Researcher: The target is a PRELI/MSF1 domain-containing protein from Glomeraceae.

Target sequence: MKSFTYLAVRLLLLRVVSKKFIIFNMKLFEATHTFFYDWSQVSAANWRKYPNANCPHVVAIDVLDRHVDPETGVLRTERLITCHQTIPGMLNRMCGGCTISYAREVSEIDPQNKVLKMTSCNLSMNHLINVTETVTYTEDPTNLSRTLFKQEARIKCGESISRFAGYIENFFIQRFRDNAAQGRKGFENVLMGQGEAA

Starting binder: GYRLVNIAPFEEGDTIGRIEAYKSDEEIVIIQYFEEKDGTEYKTVDIVGIKNAKRILDLFEGEARDFKPDKPIVADKYIEALRKLREEL

The predicted pose of the binder on its target:
């Protein structure tokens, strides 16, 4: 039987899927970068480091499911990420003073095609704000000693919070930029073998 | 369709980029492109409905002014794009 946390996440997902979401504002973010390490090095470092990487205000990470597809060799991991929110006053009051939020992440490691893909979405407040992120690491087809990084994020705000949409969208985009830059630097430090947390 | 309201290339420090602003009857679109010295490229797209555009542009300008000490050239180009969009409202 799945854990209570898994059941709670499943109930939240079902609730979110059944609600109509009217898009009022949307922000897209894309970033690309090239690592000068081959895909196997990057994927191995990511596997060892990033399940434990710091995200501001992350208080828990729970593995909900993990399995390998025997035909393709793809390792799929589904995680629940629990965050303690520090959103300032007015937005915090909109959440009813709730300081805990949840996000879902699915990672897929495909060694045959040399693709590492991670997708995430917010579970809390999904009918007001939808934040989705996709990160991929793929082999550079023009130089097999290099790995291509791509990050995409979408932030959609519903009409009921439209008066705060600009603040919310910019808050998340700045966080994506900062986390991506810190993540890349810390990641390259792991690849160089420095041994200290960045 | 969309009409180009502003296009502003910029270079500041090790960052090269441009800001593009578009408007249609129903929405405004702001696109920002950045390229860093290490080859990292960023792109953001903001899509804002006309109904809330004046208020959202005010919020964007506030953010730009807060960021201005770090990147004054980019901030000024962005604020100019917001001003031109506001004139179309």
């Amino acid at each position: 039987m799945k854990s209570f946390t898994y059941l709670a996440v499943r109930l939240l997902l079902l609730r979110v899927v059944s609600k109509k979401f009217i898009i009022f504002n949307m922000k897209l973010f894309e970033a690309t970068h090239t690592f000068f390490y081959d895909w196997s090095q990057v994927s191995a470092a990511n596997w060892r480091k990033y399940p434990n990487a710091n995200c501001p205000h992350v208080v828990a990470i729970d593995v909900l499911d993990r399995h390998v597809d025997p035909e393709t060799g793809v390792l799929r991991t589904e995680r629940l990420i629990t965050c303690h929110q520090t959103i300032p006053g007015m937005l915090n009051r909109m959440c009813g003073g709730c300081t805990i939020s949840y996000a879902r992440e699915v990672s897929e490691i495909d060694p045959q095609n040399k693709v590492l893909k991670m997708t995430s979405c917010n579970l809390s407040m999904n009918h007001l704000i939808n934040v989705t992120e996709t990160v991929t690491y793929t082999e550079d087809p023009t130089n097999l000693s290099r790995t291509l990084f791509k990050q995409e994020a979408r932030i959609k705000c519903g009409e009921s919070i439209s008066r705060f949409a600009g603040y919310i969208e910019n808050f998340f985009i700045q966080r994506f930029r900062d986390n991506a830059a810190q993540g890349r630097k810390g990641f390259e430090n792991v690849l160089m073998g420095q041994g200290e947390a960045a | 369709g969309y009409r180009l309201v502003n296009i502003a290339p910029f270079e500041e420090g090790d960052t090269i980029g441009r800001i593009e602003a578009y408007k249609s009857d129903e929405e405004i679109v702001i696109i920002q492109y950045f390229e860093e010295k290490d080859g990292t490229e960023y792109k953001t797209v903001d899509i804002v409905g006309i109904k809330n555009a004046k208020r959202i542009l005010d919020l964007f300008e506030g953010e730009a002014r807060d960021f201005k000490p770090d990147k004054p050239i980019v901030a000024d180009k962005y604020i100019e794009a917001l001003r031109k969009l506001r004139e179309e409202l």

Modeller: All structures and outcomes here come from a model's predictions, with nothing measured in a lab.

Researcher: What do Arg55Gln and Phe60Gly do, in the binder's first helix?

Modeller: Predicted affinity decreases, so the parent sequence stays. In it, binder Arg55 rests against target Arg163, and binder Phe60 covers Gly166 and Asn170 on a target helix. The variant cannot be placed reliably. Glycine removes a ring and may loosen the binder's helix, but either edit could be responsible.

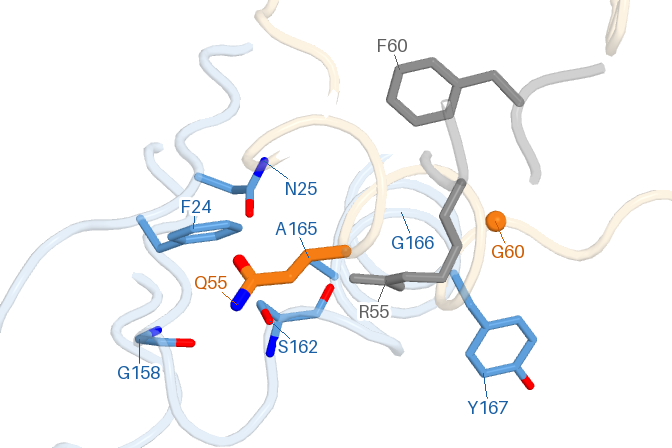
Arg55Gln and Phe60Gly are laid onto the earlier pose near target Phe24, Ser162 and Gly166, with old side chains gray, new ones orange and target residues blue. These views use one predicted model apiece and draw its polar contacts as dashes; some don't hold up in repeat predictions, and the text doesn't count them.

Researcher: And Lys51Tyr, in the same helix?

Modeller: Predicted affinity is essentially unchanged, and the edit is not kept. The lysine's salt bridge to target Glu159 disappears, and tyrosine finds no lasting partner, which suggests that this bridge contributes little.

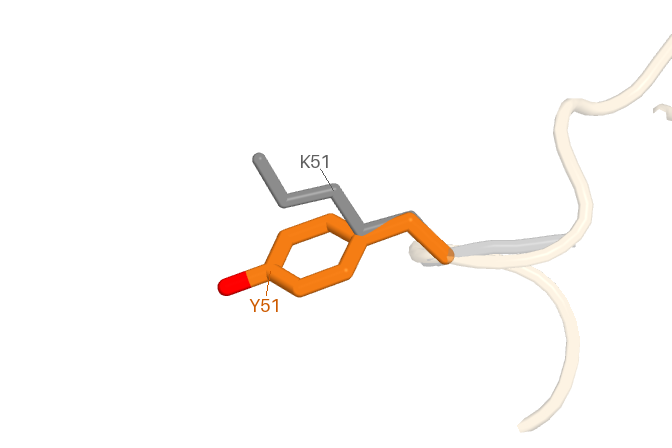
Lys51Tyr is shown with the old binder laid onto the new pose.

Researcher: What about Phe34Ile in strand 3 with Ile47Glu in strand 4?

Modeller: The variant is about as likely to bind, by the model, so neither is kept. Binder Phe34 only grazes target Arg177, and isoleucine loses that touch. Binder Glu47 retains the backbone hydrogen bond to target Met26 and also leans against it. Backbone pairing can accept varied side chains, which may explain the tolerance.

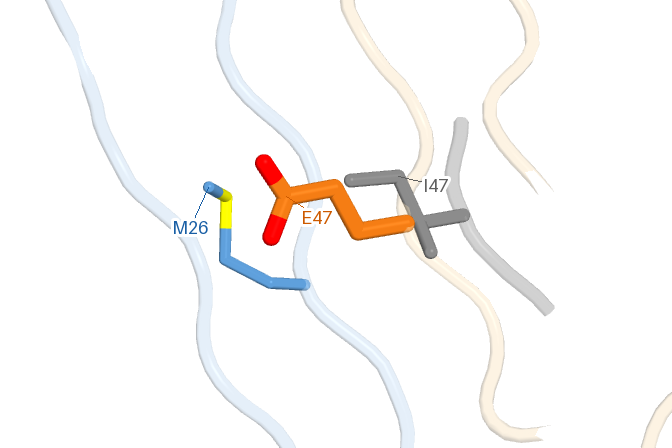
Ile47Glu is shown beside target Met26.

Researcher: How does Val45Phe in strand 4 fare with Arg55Trp in the helix?

Modeller: The model makes this variant less likely to bind, and it is dropped. Binder Val45 normally pairs backbones with target Leu28 and nestles against it, while binder Arg55 meets target Arg163. With both large aromatics, no dependable arrangement emerges. Crowding is plausible, though it cannot be pinned on either position.

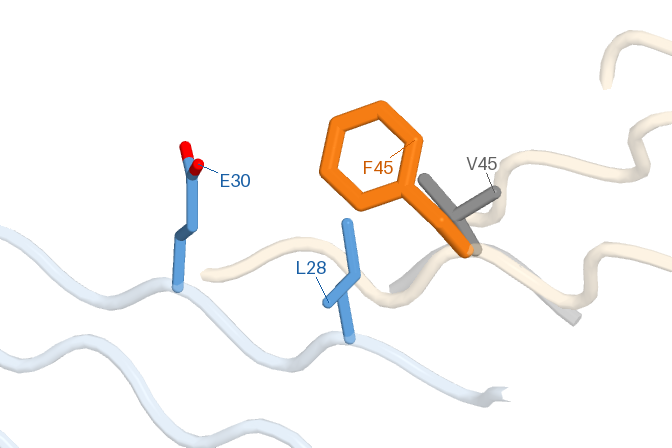
Val45Phe is shown with target Leu28 and Glu30.

Researcher: What happens with Glu41Ser in strand 4 and Leu59Ala in the helix?

Modeller: Predicted affinity holds level, and the parent sequence stays. Binder Ser41 preserves the backbone bond to target Thr32 and adds a hydrogen bond to it. Binder Ala59 loses leucine's faint contact with target Arg163 and Tyr167. These changes may be minor, or may cancel.

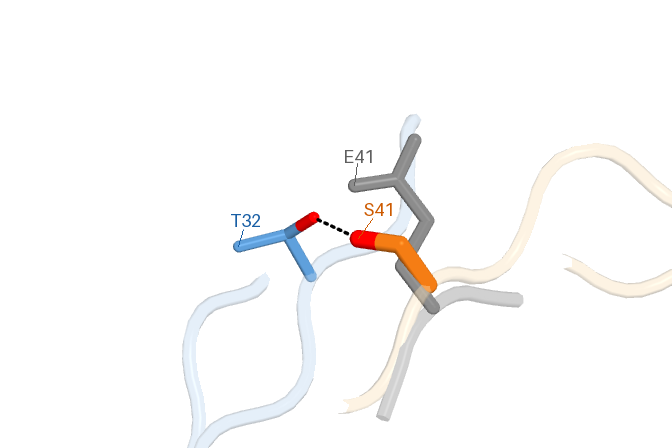
Glu41Ser is shown by target Thr32, with the old binder laid onto the new pose.

Researcher: And Glu41Tyr with Asp46Tyr, both in strand 4?

Modeller: Binding becomes less likely, by the model, so both are discarded. In the parent sequence, Glu41 pairs with the backbone of target Thr32, and binder Asp46 forms a salt bridge with target Lys27, despite lying near target Glu169. The variant's placement is uncertain. Losing that bridge or adding bulk could account for the decline.

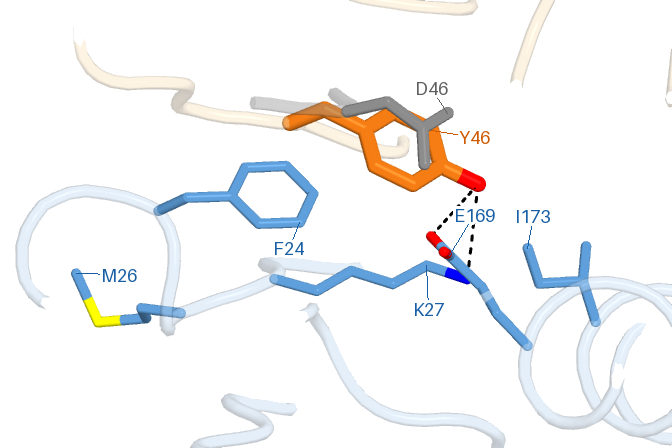
Asp46Tyr is shown among target Lys27, Glu169 and Ile173.

Researcher: What does Arg55Lys do alone?

Modeller: It leaves predicted affinity about the same and is not kept. Lysine preserves the positive charge but gives up arginine's contact with target Arg163 without a stable replacement, so that contact appears dispensable.

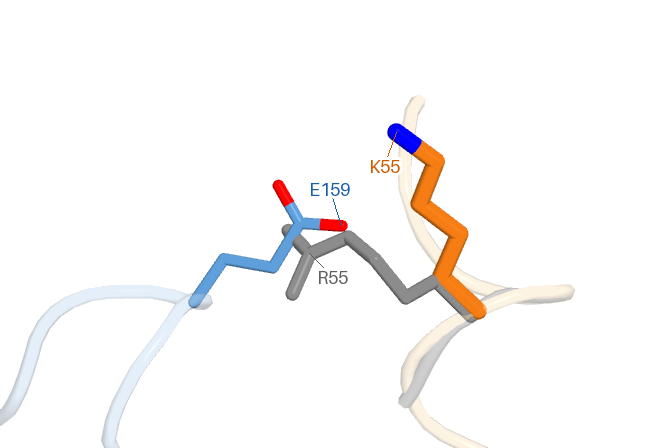
Arg55Lys is shown near target Glu159, with the old binder laid onto the new pose.

Researcher: What about Phe34Glu, in strand 3?

Modeller: Predicted affinity increases greatly, and this becomes the parent sequence. Where phenylalanine merely brushes target Arg177, glutamate forms a salt bridge with it. Elsewhere, binder Arg55 moves from target Arg163 to Phe24, binder Glu63 loses its hydrogen bond to target Asn170, and binder Lys71 comes near the like-charged Arg177. The new charge pairing probably outweighs any costs.

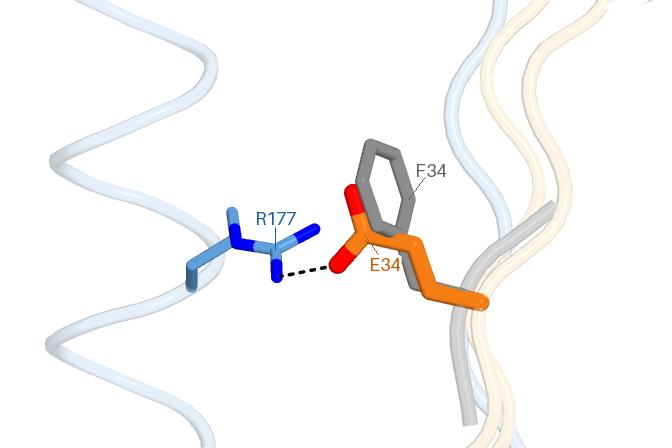
Phe34Glu is shown with target Arg177, the old binder laid onto the new pose.

Researcher: How do Glu63Gln and Phe67Leu fare, in the first helix?

Modeller: They lower predicted affinity and are set aside. Binder Glu63 and Phe67 both lie against target Asn170. Glutamine instead hydrogen-bonds to the backbone of target Gly166, leucine makes no lasting contact, and binder Arg55 leaves target Phe24. Reduced packing may be the cost, though the edits are not separated.

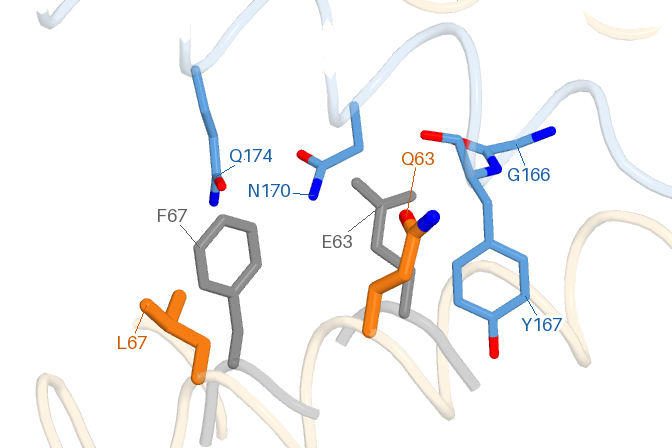
Glu63Gln and Phe67Leu are shown with target Gly166, Tyr167, Asn170 and Gln174.

Researcher: And Glu63Gln with Gly49Pro, in strand 4?

Modeller: This variant is more likely to bind, by the model, and both edits join the parent sequence. Binder Gln63 trades target Asn170 for Gly166, touching it and bonding to its backbone. Binder Pro49 lightly meets target Phe24 and Asn25, where glycine has no regular partner. Nearby, binder Ile47 gains packing with target Met26, and binder Asn52 bonds to the backbone of target Phe24. Proline may stiffen the strand's end, but the credit belongs to the pair.

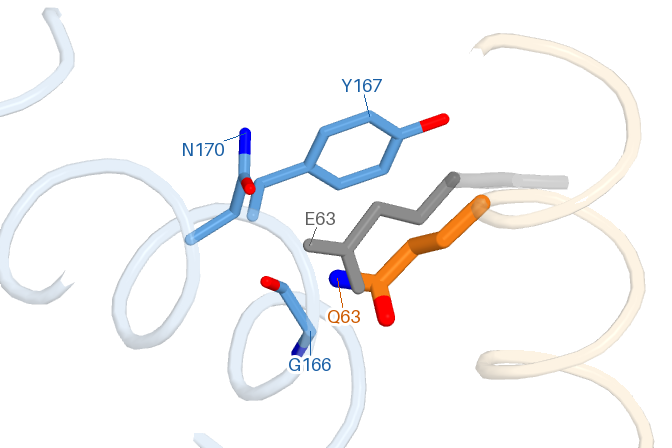
Glu63Gln is shown with target Gly166, Tyr167 and Asn170.

Researcher: What comes of Glu34Lys with Val45Tyr, in strands 3 and 4?

Modeller: Predicted affinity decreases sharply, and neither is kept. Binder Lys34 replaces the salt bridge to target Arg177 with a meeting of positive charges. Binder Tyr45 retains valine's backbone bond and packing with target Leu28. Repulsion is the likelier explanation, although tyrosine's bulk may contribute.

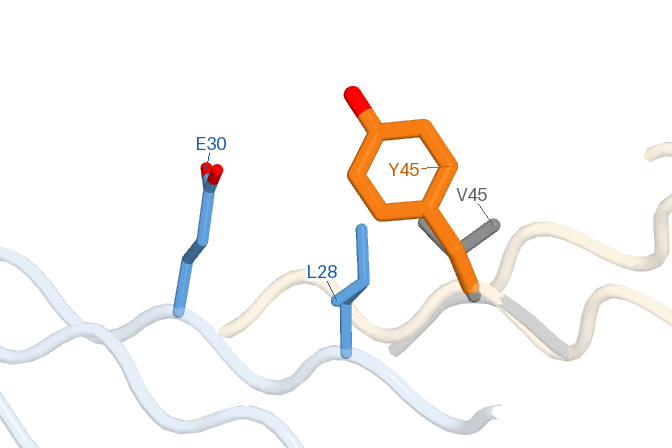
Val45Tyr is shown beside target Leu28 and Glu30.

Researcher: And Lys43Glu with Ile47Val, along strand 4?

Modeller: By the model, this variant is far less likely to bind, so the parent sequence stays. Both positions keep their backbone bonds, and binder Val47 still sits against target Met26. However, binder Glu43 puts a negative charge beside target Glu30, where lysine offers a positive one. That reversal is the probable cause, though it is not tested alone.

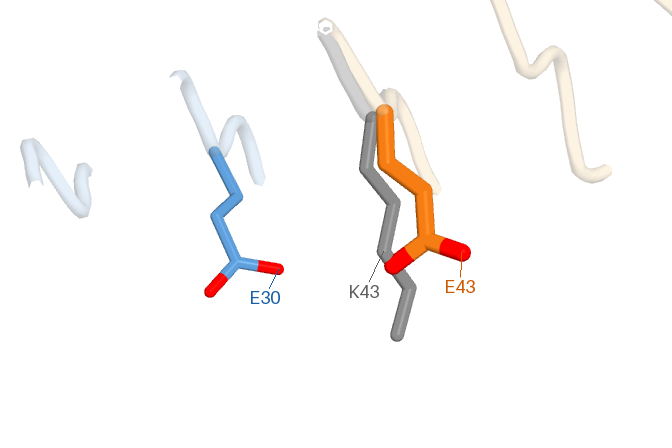
Lys43Glu is shown with target Glu30.

Researcher: What about Thr44Ile in strand 4 and Ile56Phe in the helix?

Modeller: Predicted affinity increases, and both are carried forward. Binder Ile44 keeps threonine's contact with target Lys27 and also reaches target Phe29. Binder Phe56 lies against target Phe24 and Asn25, as isoleucine does. Binder Ile47, Val48 and Leu59 gain contacts with target Leu28, Asn25 and Arg163, respectively. Together, the larger nonpolar side chains seem to give a closer fit.

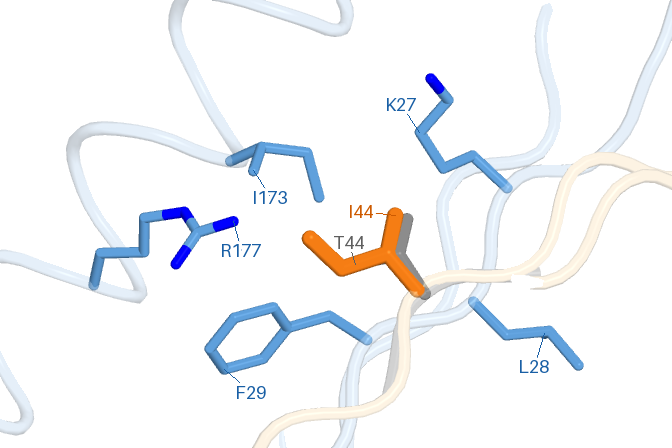
Thr44Ile is shown among target Lys27, Phe29 and Ile173.

Researcher: How do Tyr42Lys and Ile44His fare, in that same strand?

Modeller: There is a large decrease in predicted affinity, and both are dropped. Binder Tyr42 covers target Phe29 and Ala31, and binder Ile44 meets target Lys27 and Phe29. The variant has no trustworthy placement, so its contacts are unknown. Charged or polar side chains probably suit this largely nonpolar patch poorly.

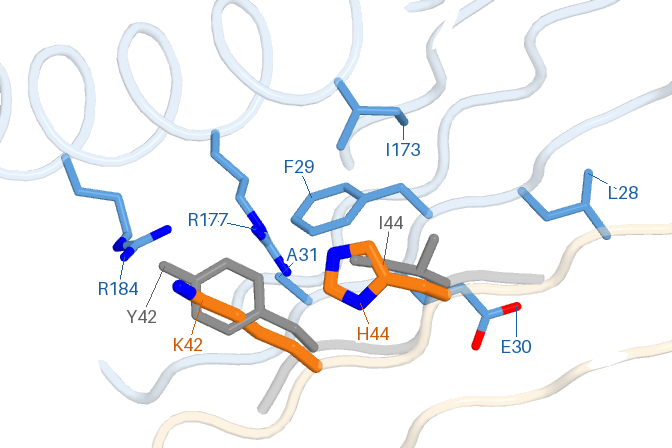
Tyr42Lys and Ile44His are shown with target Phe29, Ala31, Ile173 and Arg177.

Researcher: What does Glu41Phe do alone?

Modeller: Binding is about equally likely, by the model, and the edit is not kept. The backbone bond to target Thr32 survives the swap from acid to aromatic. This tolerance hints that Asp46Tyr is the costlier half of the earlier tyrosine pair, though the parent sequence differs.

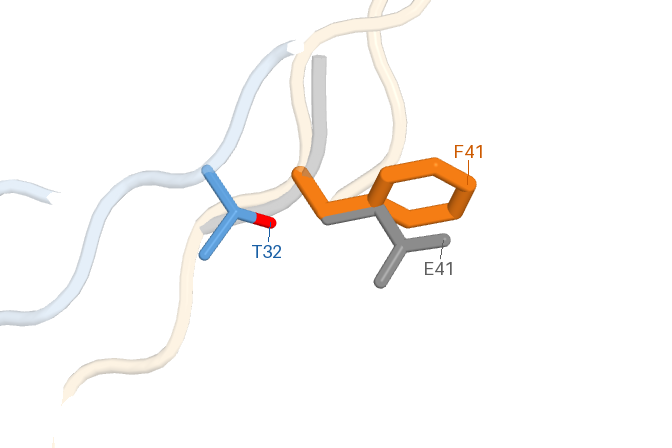
Glu41Phe is shown beside target Thr32.

Researcher: And Glu34Pro, in strand 3?

Modeller: Predicted affinity falls, so glutamate stays. Proline loses the salt bridge to target Arg177 and generally fits strands poorly. Binder Glu36 forms a bridge to that arginine instead, and binder Tyr42 settles against it, which may soften the loss.

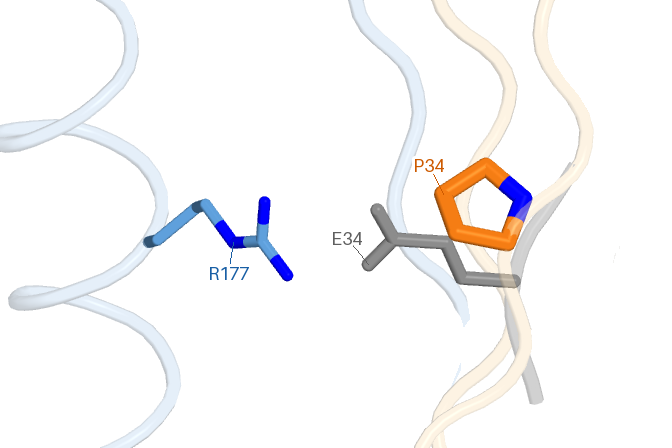
Glu34Pro is shown with target Arg177.

Researcher: What about Gly1Met, at the binder's amino terminus, with Arg55Lys?

Modeller: Predicted affinity hardly moves, and neither is kept. Binder position 1 has no persistent target contact either way. Binder Lys55 reproduces arginine's packing with target Phe24 and hydrogen bond to target Ser162, so either long, positive side chain seems to serve.

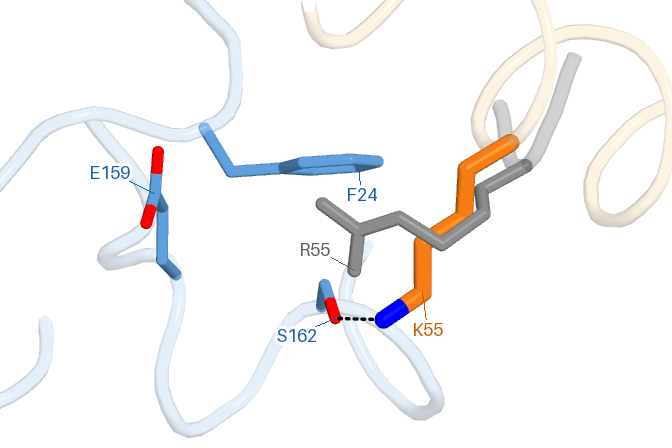
Arg55Lys is shown with target Phe24, Glu159 and Ser162.

Researcher: Which design ranks highest overall?

Modeller: The one carrying Phe34Glu, Thr44Ile, Gly49Pro, Ile56Phe and Glu63Gln. By the model, it is far more likely to bind than the starting binder, and its interface is predicted with confidence.

Final binder: GYRLVNIAPFEEGDTIGRIEAYKSDEEIVIIQYEEEKDGTEYKIVDIVPIKNAKRFLDLFEGQARDFKPDKPIVADKYIEALRKLREEL

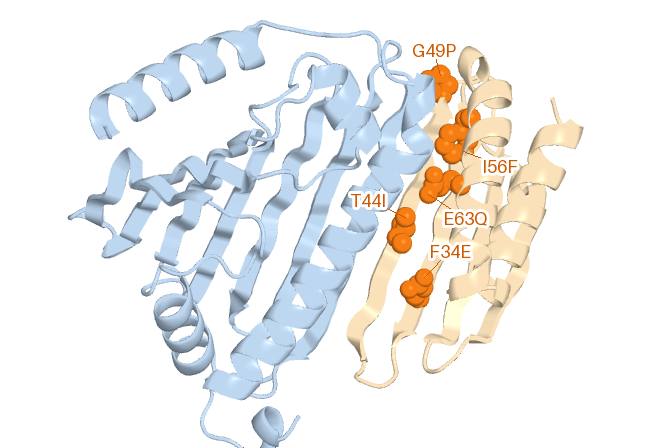
The whole final complex is shown with the target pale blue, the binder pale orange and the side chains that differ from the start as orange spheres.

Researcher: What does this target want from a binder?

Modeller: The predictions favor a binder strand whose positions 41, 43, 45 and 47 pair backbones with target Thr32, Glu30, Leu28 and Met26. Position 41 accepts varied side chains, while lysine at 43 and compact valine at 45 appear to suit their neighbors. Between them, aromatic or nonpolar residues at 42 and 44 cover target Phe29, and aspartate at 46 meets target Lys27. The clearest single preference is glutamate at binder position 34, facing target Arg177.

Proline at binder position 49 with glutamine at 63 is favored as a pair, as is isoleucine at 44 with phenylalanine at 56. In the best design, binder Phe56 lies against target Phe24 and Asn25, while binder Phe60, Gln63 and Phe67 line the target helix from Ala165 to Asn170.

The predictions argue against lysine or proline at binder position 34, an acid at 43, and charged or polar replacements at 42 and 44. They also disfavor large rings at 45 or 46 and removal of the rings at 60 or 67. Apart from proline at 34, those cautions rest on paired edits, so each position's share remains an inference.